# Nanobody replacements at the surface of a putative acetyltransferase

The starting design is a 114-residue nanobody that sits against a putative acetyltransferase from Actinomycetes, mainly through CDR2, with CDR1, CDR3 and some framework residues alongside.

Target sequence: MTHRARGRGLTARAAATVAQWALTERGLERLELGHRVNNPASGAVARAAGFVKEGTERGKFLIDGQRFDVDTYGRLRTDPAPAFDSLPLRAGE

Starting nanobody: QVQLVESGGGLVQAGGSLRLSCAASGSSSNIIEKGWYRQAPGKQRELVAAIFPIDIISYADSVKGRFTLSRDNAKNTVYLQMNSLKPEDTAVYYCNVETDGDYWGQGTQVTVSS

Every structure and effect here is a computed prediction, and none rests on binding measurements. Numbering is sequential along each chain and follows no antibody scheme.

CDR2 covers the target's helix from T11 to A22 and runs beside its strand from R30 to L33. CDR1 and CDR3 meet target W21, R26 and the loop containing L89 and R90. Each variant is built on the current lead, initially this design, and compared with it.

## CDR2 and the neighboring loops

The first variant combines D55V, Y59N and D100Y. Binder D55 grazes target E32 and L33, Y59 rests against target E32, and D100 just reaches target R90. The predicted verdict is greatly reduced binding. No reliable pose emerges, so the three replacements cannot be judged separately.

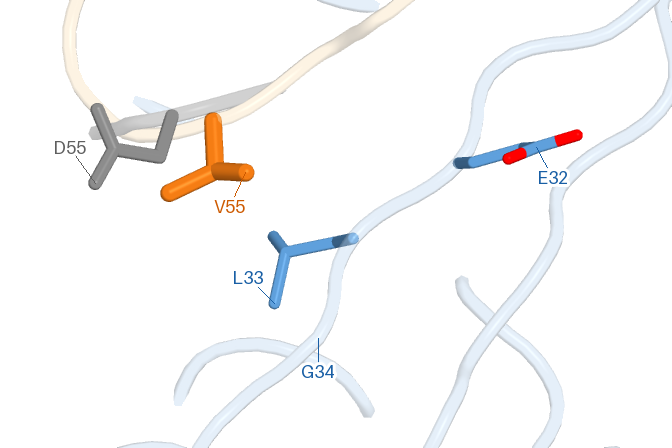
D55V near target E32, L33 and G34, with the variant laid onto the earlier pose; in the close-ups, old side chains are gray, new ones orange and target residues blue. Dashes in these pictures mark polar contacts in a single prediction; a bond that most other predictions lack is treated as absent in the text.

Next, F52Y comes with D55R. Binder F52 nestles among target V18, W21, A22 and L28, while D55 sits at the margin. Predicted affinity falls far below the current lead's, and the placement is uncertain. A hydroxyl could be costly in that hydrophobic patch, but the arginine may also be responsible.

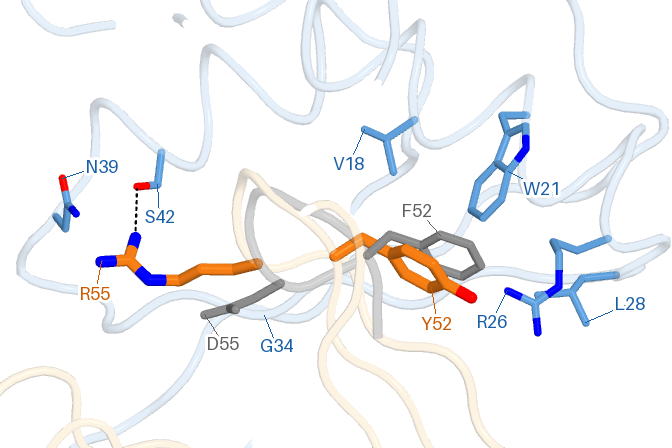
F52Y and D55R, with target residues including V18, W21, R26 and L28.

D55N alone removes the charge from the residue skimming target E32 and L33. It comes out equivalent in the prediction. Asparagine keeps the same faint contact, suggesting that the charge matters little.

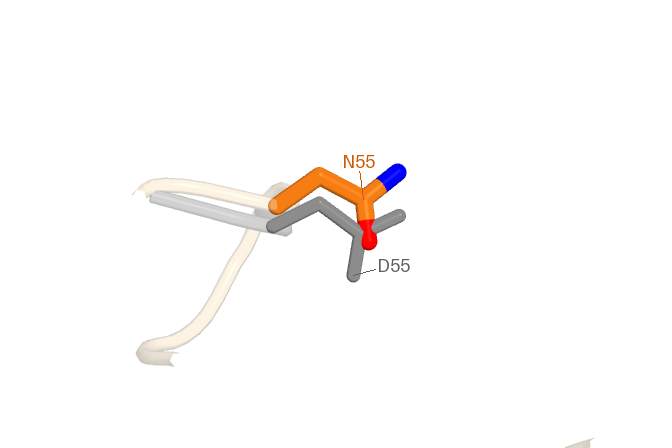
D55N, with no target residue close enough to be drawn.

In CDR1, I32Y replaces an isoleucine lying against target W21, L89 and R90. The modelled interaction is preserved. Yet tyrosine only brushes W21, binder E98 loses its contact with W21 and its salt bridge to R90, and binder I54 leaves target T11. The contacts don't explain why these losses cost so little.

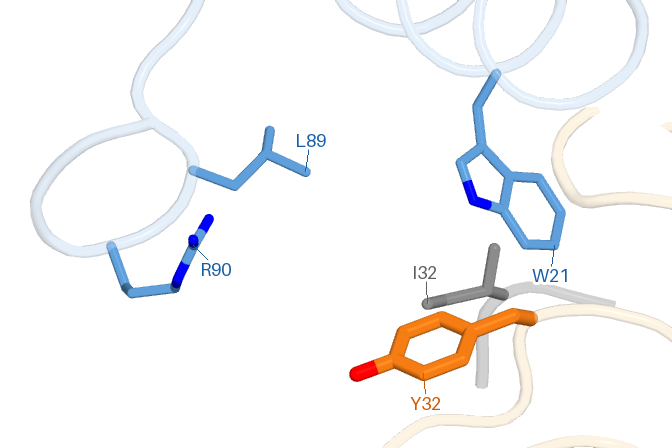
I32Y beside target W21, L89 and R90.

I56V shortens a side chain tucked among target A15, L31, L33 and F51. Should the binder carry it, affinity is expected to fall sharply. The complex has no dependable pose. Since only one methylene is removed, this pocket between helix and strand probably needs isoleucine's full reach.

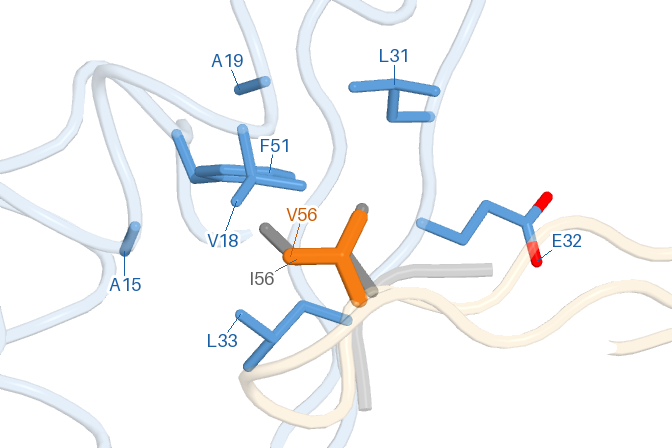
I56V among target residues including A15, L31, L33 and F51.

Another variant joins F52W, P53L and Y59E. Binder F52 fills the patch around target W21, P53 touches target V18, and Y59 lies against target E32. The computed verdict is much weaker binding, with no convincing placement. Crowding by tryptophan, loss of proline's rigidity and repulsion between glutamates are all plausible causes.

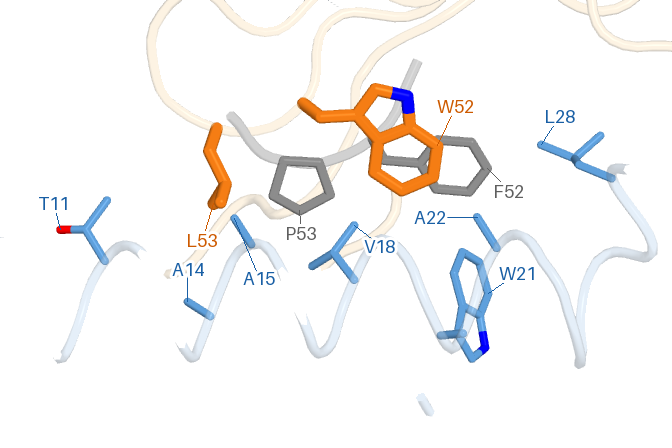
F52W and P53L, with target residues including A15, V18, W21 and L28.

I54L is paired with S58R. Binder I54 covers target T11, A14 and A15, and S58 hydrogen-bonds to the backbone of target R30. Predicted affinity declines steeply, and the pose is unresolved. Arginine may be too large for the serine's place and would bring positive charge near R30, though this pair cannot establish that.

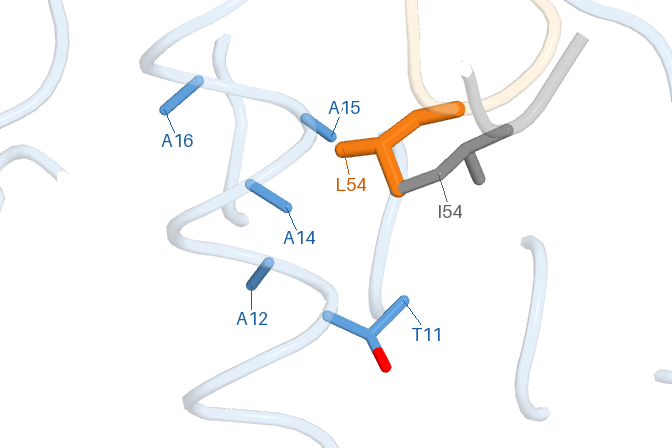
I54L near target T11, A14 and A15, with the variant laid onto the earlier pose.

I32T and Y59F alter the binder's contacts with target W21, L89 and R90, and with target E32, respectively. The prediction comes back worse than the current lead, without a trustworthy pose. Threonine offers less hydrophobic surface and phenylalanine lacks tyrosine's hydroxyl, and either could matter.

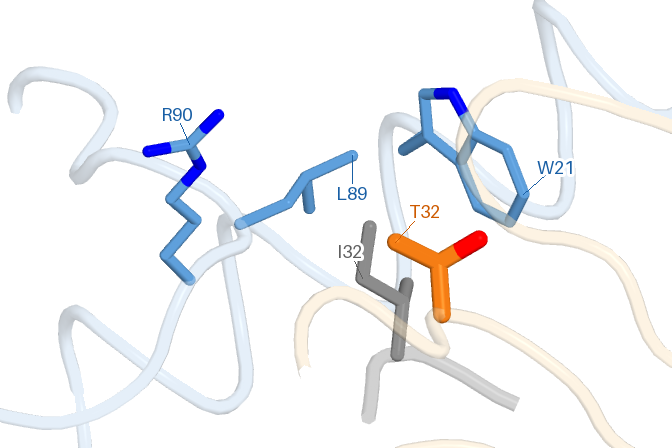
I32T beside target W21, L89 and R90.

N30H changes a CDR1 residue that barely reaches target L89 and A91. The predicted interaction holds about level. Histidine settles against A91, while binder L47 loses target L28 and binder E98 loses its salt bridge to target R90. The gain and losses may offset each other.

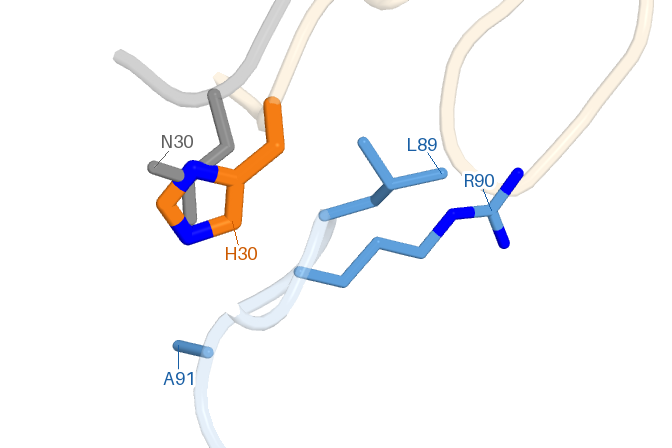
N30H near target L89, R90 and A91.

## The CDR2 tip, the target helix and the strand edge

D55G comes with I57T. Binder D55 lightly contacts target E32 and L33, and I57 makes a backbone-to-backbone hydrogen bond with E32. With both replacements, predicted affinity rises, and this becomes the current lead.

Those contacts persist. Binder E33 gains target W21 and binder E98 gains a salt bridge to target R26, while binder I54 loses target T11 and A14. Glycine may ease a tight turn, and threonine suits an exposed strand, but neither is tested alone.

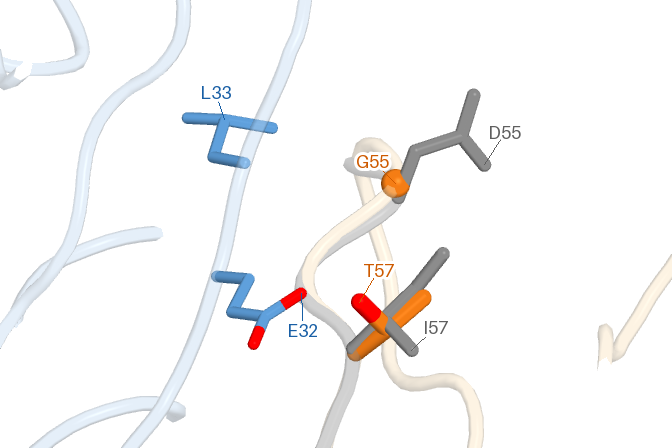
I57T and D55G beside target E32 and L33.

I54L now appears alone, where the isoleucine touches only target A15. The verdict is unchanged predicted binding. Leucine reaches target A14 as well, and binder I56 adds contacts with target V18 and L33. This tolerance points to S58R as the likelier problem in the earlier pair, although the background differs.

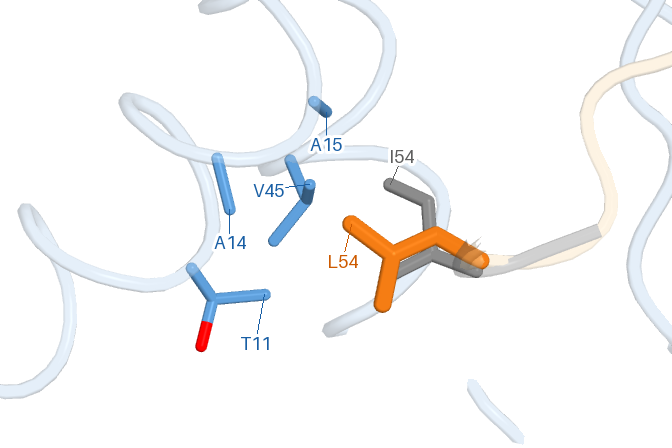
I54L near target T11, A14 and A15.

P53E and G55A replace the proline against target V18 and the glycine skimming target E32 and L33. Computed affinity drops far below the current lead's, and no clear pose forms. Glutamate puts charge beside a hydrophobic residue, while alanine could strain the turn. Aspartate, asparagine and glycine, all accepted at binder position 55, adopt unusual backbone angles readily, which fits the turn idea without proving it.

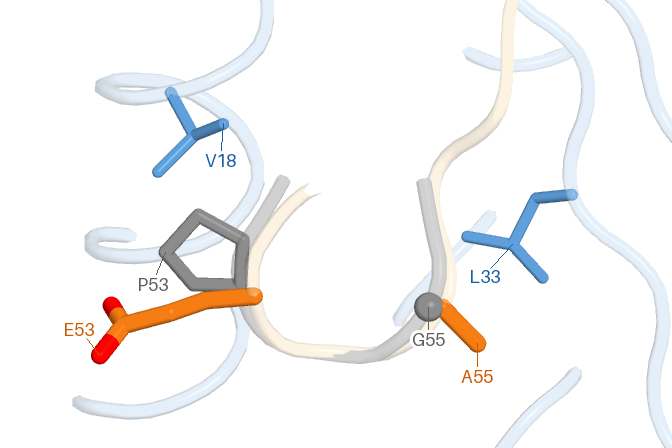
G55A and P53E, with target V18 and L33.

I32L, I54F and T99I arrive together. Binder I32 contacts target W21, L89 and R90, I54 touches target A15, and T99 grazes R90. The prediction is better, and all three carry forward into the current lead.

Phenylalanine spreads across target T11, A14, A15 and V18, leucine keeps W21 and L89, and I99 stays marginal. Binder E33 loses target W21, F52 loses V18, and E98 loses its salt bridge to R26. A broad ring lying over small helix side chains is an appealing explanation, but the credit belongs to the set.

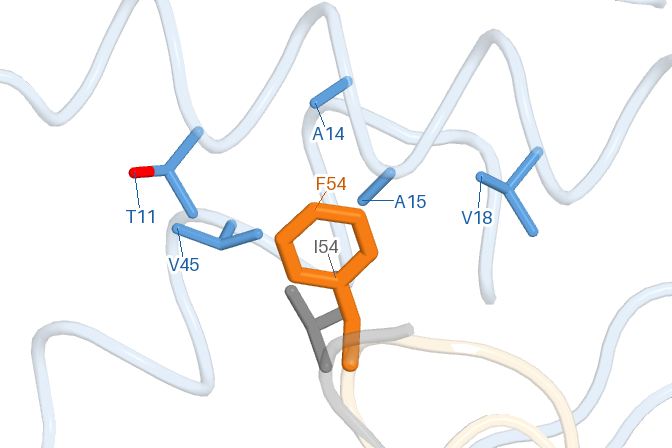
I54F beside target residues including T11, A14, A15 and V18.

## Around target W21, R26 and R90

L32I restores the original residue against target W21 and L89, while T57R changes the residue whose backbone bonds to target E32. The modelled interaction is maintained. Both positions keep their contacts, and binder E33 and F52 regain target W21 and V18, respectively. A backbone bond can plausibly accommodate varied side chains, and leucine at binder position 32 looks dispensable. The current lead stays.

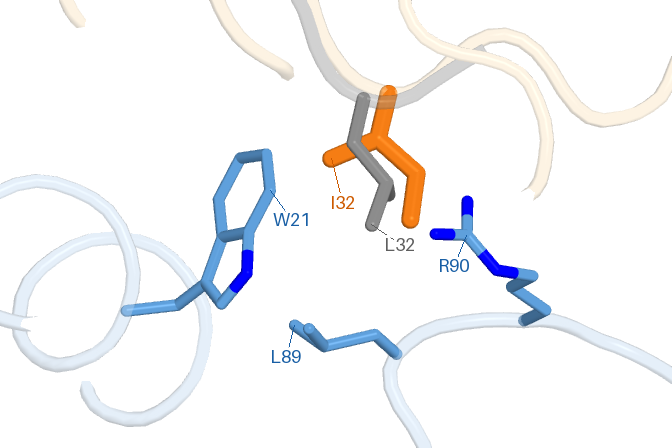
L32I beside target W21, L89 and R90.

D100E lengthens a CDR3 side chain that only just meets target R90. With it, affinity is expected to hold steady. Glutamate makes fuller contact with R90 but forms no salt bridge, which may be why it adds nothing.

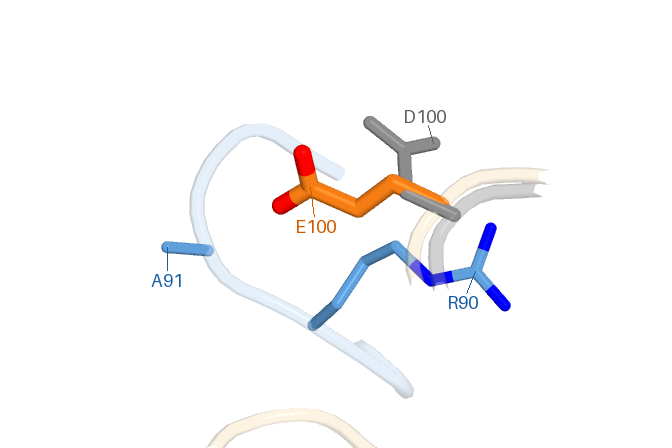
D100E near target R90 and A91.

E33W is combined with T57K. Binder E33 forms a salt bridge with target R26, and T57 bonds through its backbone to target E32. The predicted verdict is reduced binding.

Tryptophan leans on target W21 and R26, and lysine retains the backbone bond. Binder F52 regains target V18, and binder E98 pairs with R26. Since arginine was tolerated at binder position 57, losing E33's salt bridge is the likelier cause, though it is not isolated.

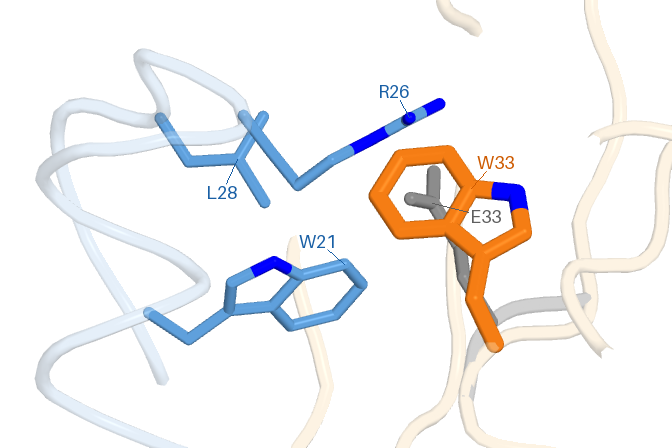
E33W beside target W21, R26 and L28.

E98V replaces a CDR3 glutamate that contacts target W21 and R26 and forms a salt bridge with target R90. Predicted affinity improves on the current lead, and the replacement is kept.

Valine retains only W21, while binder E33 regains W21 and F52 regains target V18. A compact nonpolar group probably suits the tryptophan's surface better. The lost salt bridge may have been worth little, given the cost of stripping water from a glutamate.

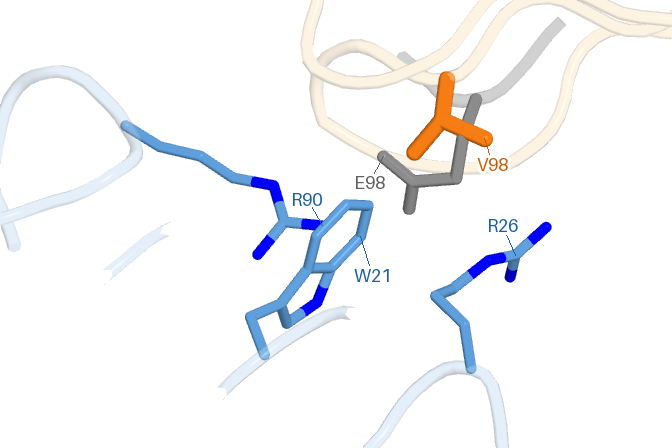
E98V beside target W21, R26 and R90.

## The complete interface

The best design overall carries I32L, I54F, D55G, I57T, E98V and T99I. It is predicted to bind far better than the start, with moderate confidence in the modelled interface.

Final nanobody: QVQLVESGGGLVQAGGSLRLSCAASGSSSNILEKGWYRQAPGKQRELVAAIFPFGITSYADSVKGRFTLSRDNAKNTVYLQMNSLKPEDTAVYYCNVVIDGDYWGQGTQVTVSS

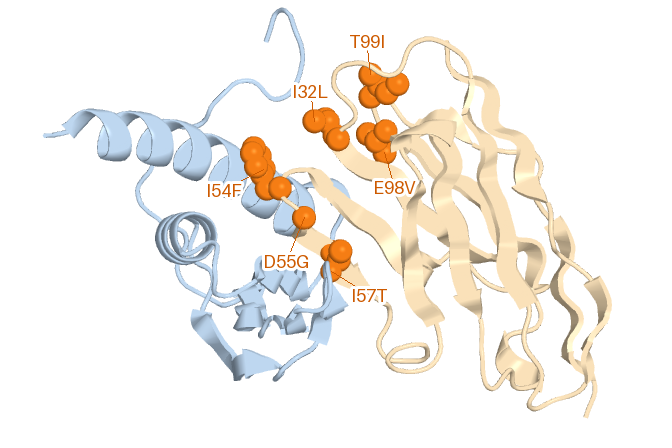
The final complex, with the target pale blue, the binder pale orange and the side chains that differ from the start as orange spheres.

The predictions favor a hydrophobic CDR2 core. Binder I56 fills the pocket at target L31, L33 and F51, F52 covers V18, W21, A22 and L28, and P53 and F54 lie along the helix. Around target W21, they favor aliphatic side chains: leucine or isoleucine at binder position 32 and valine at 98.

Polar contacts frame that core. Binder E33 and D102 pair with target R26, and binder K64 with target E32. Binder S58 bonds to the backbone of target R30, position 57 to that of target E32, and the backbone of binder I99 to target R90. Glycine suits binder position 55, while 30, 57 and 100 appear to allow some variety.

The clearest thing to avoid is shortening binder I56. With less certainty, because they were tried only in combinations, the predictions also disfavor enlarging F52 or S58, replacing P53, Y59 or E33, placing threonine at 32, and putting valine, arginine or alanine at 55.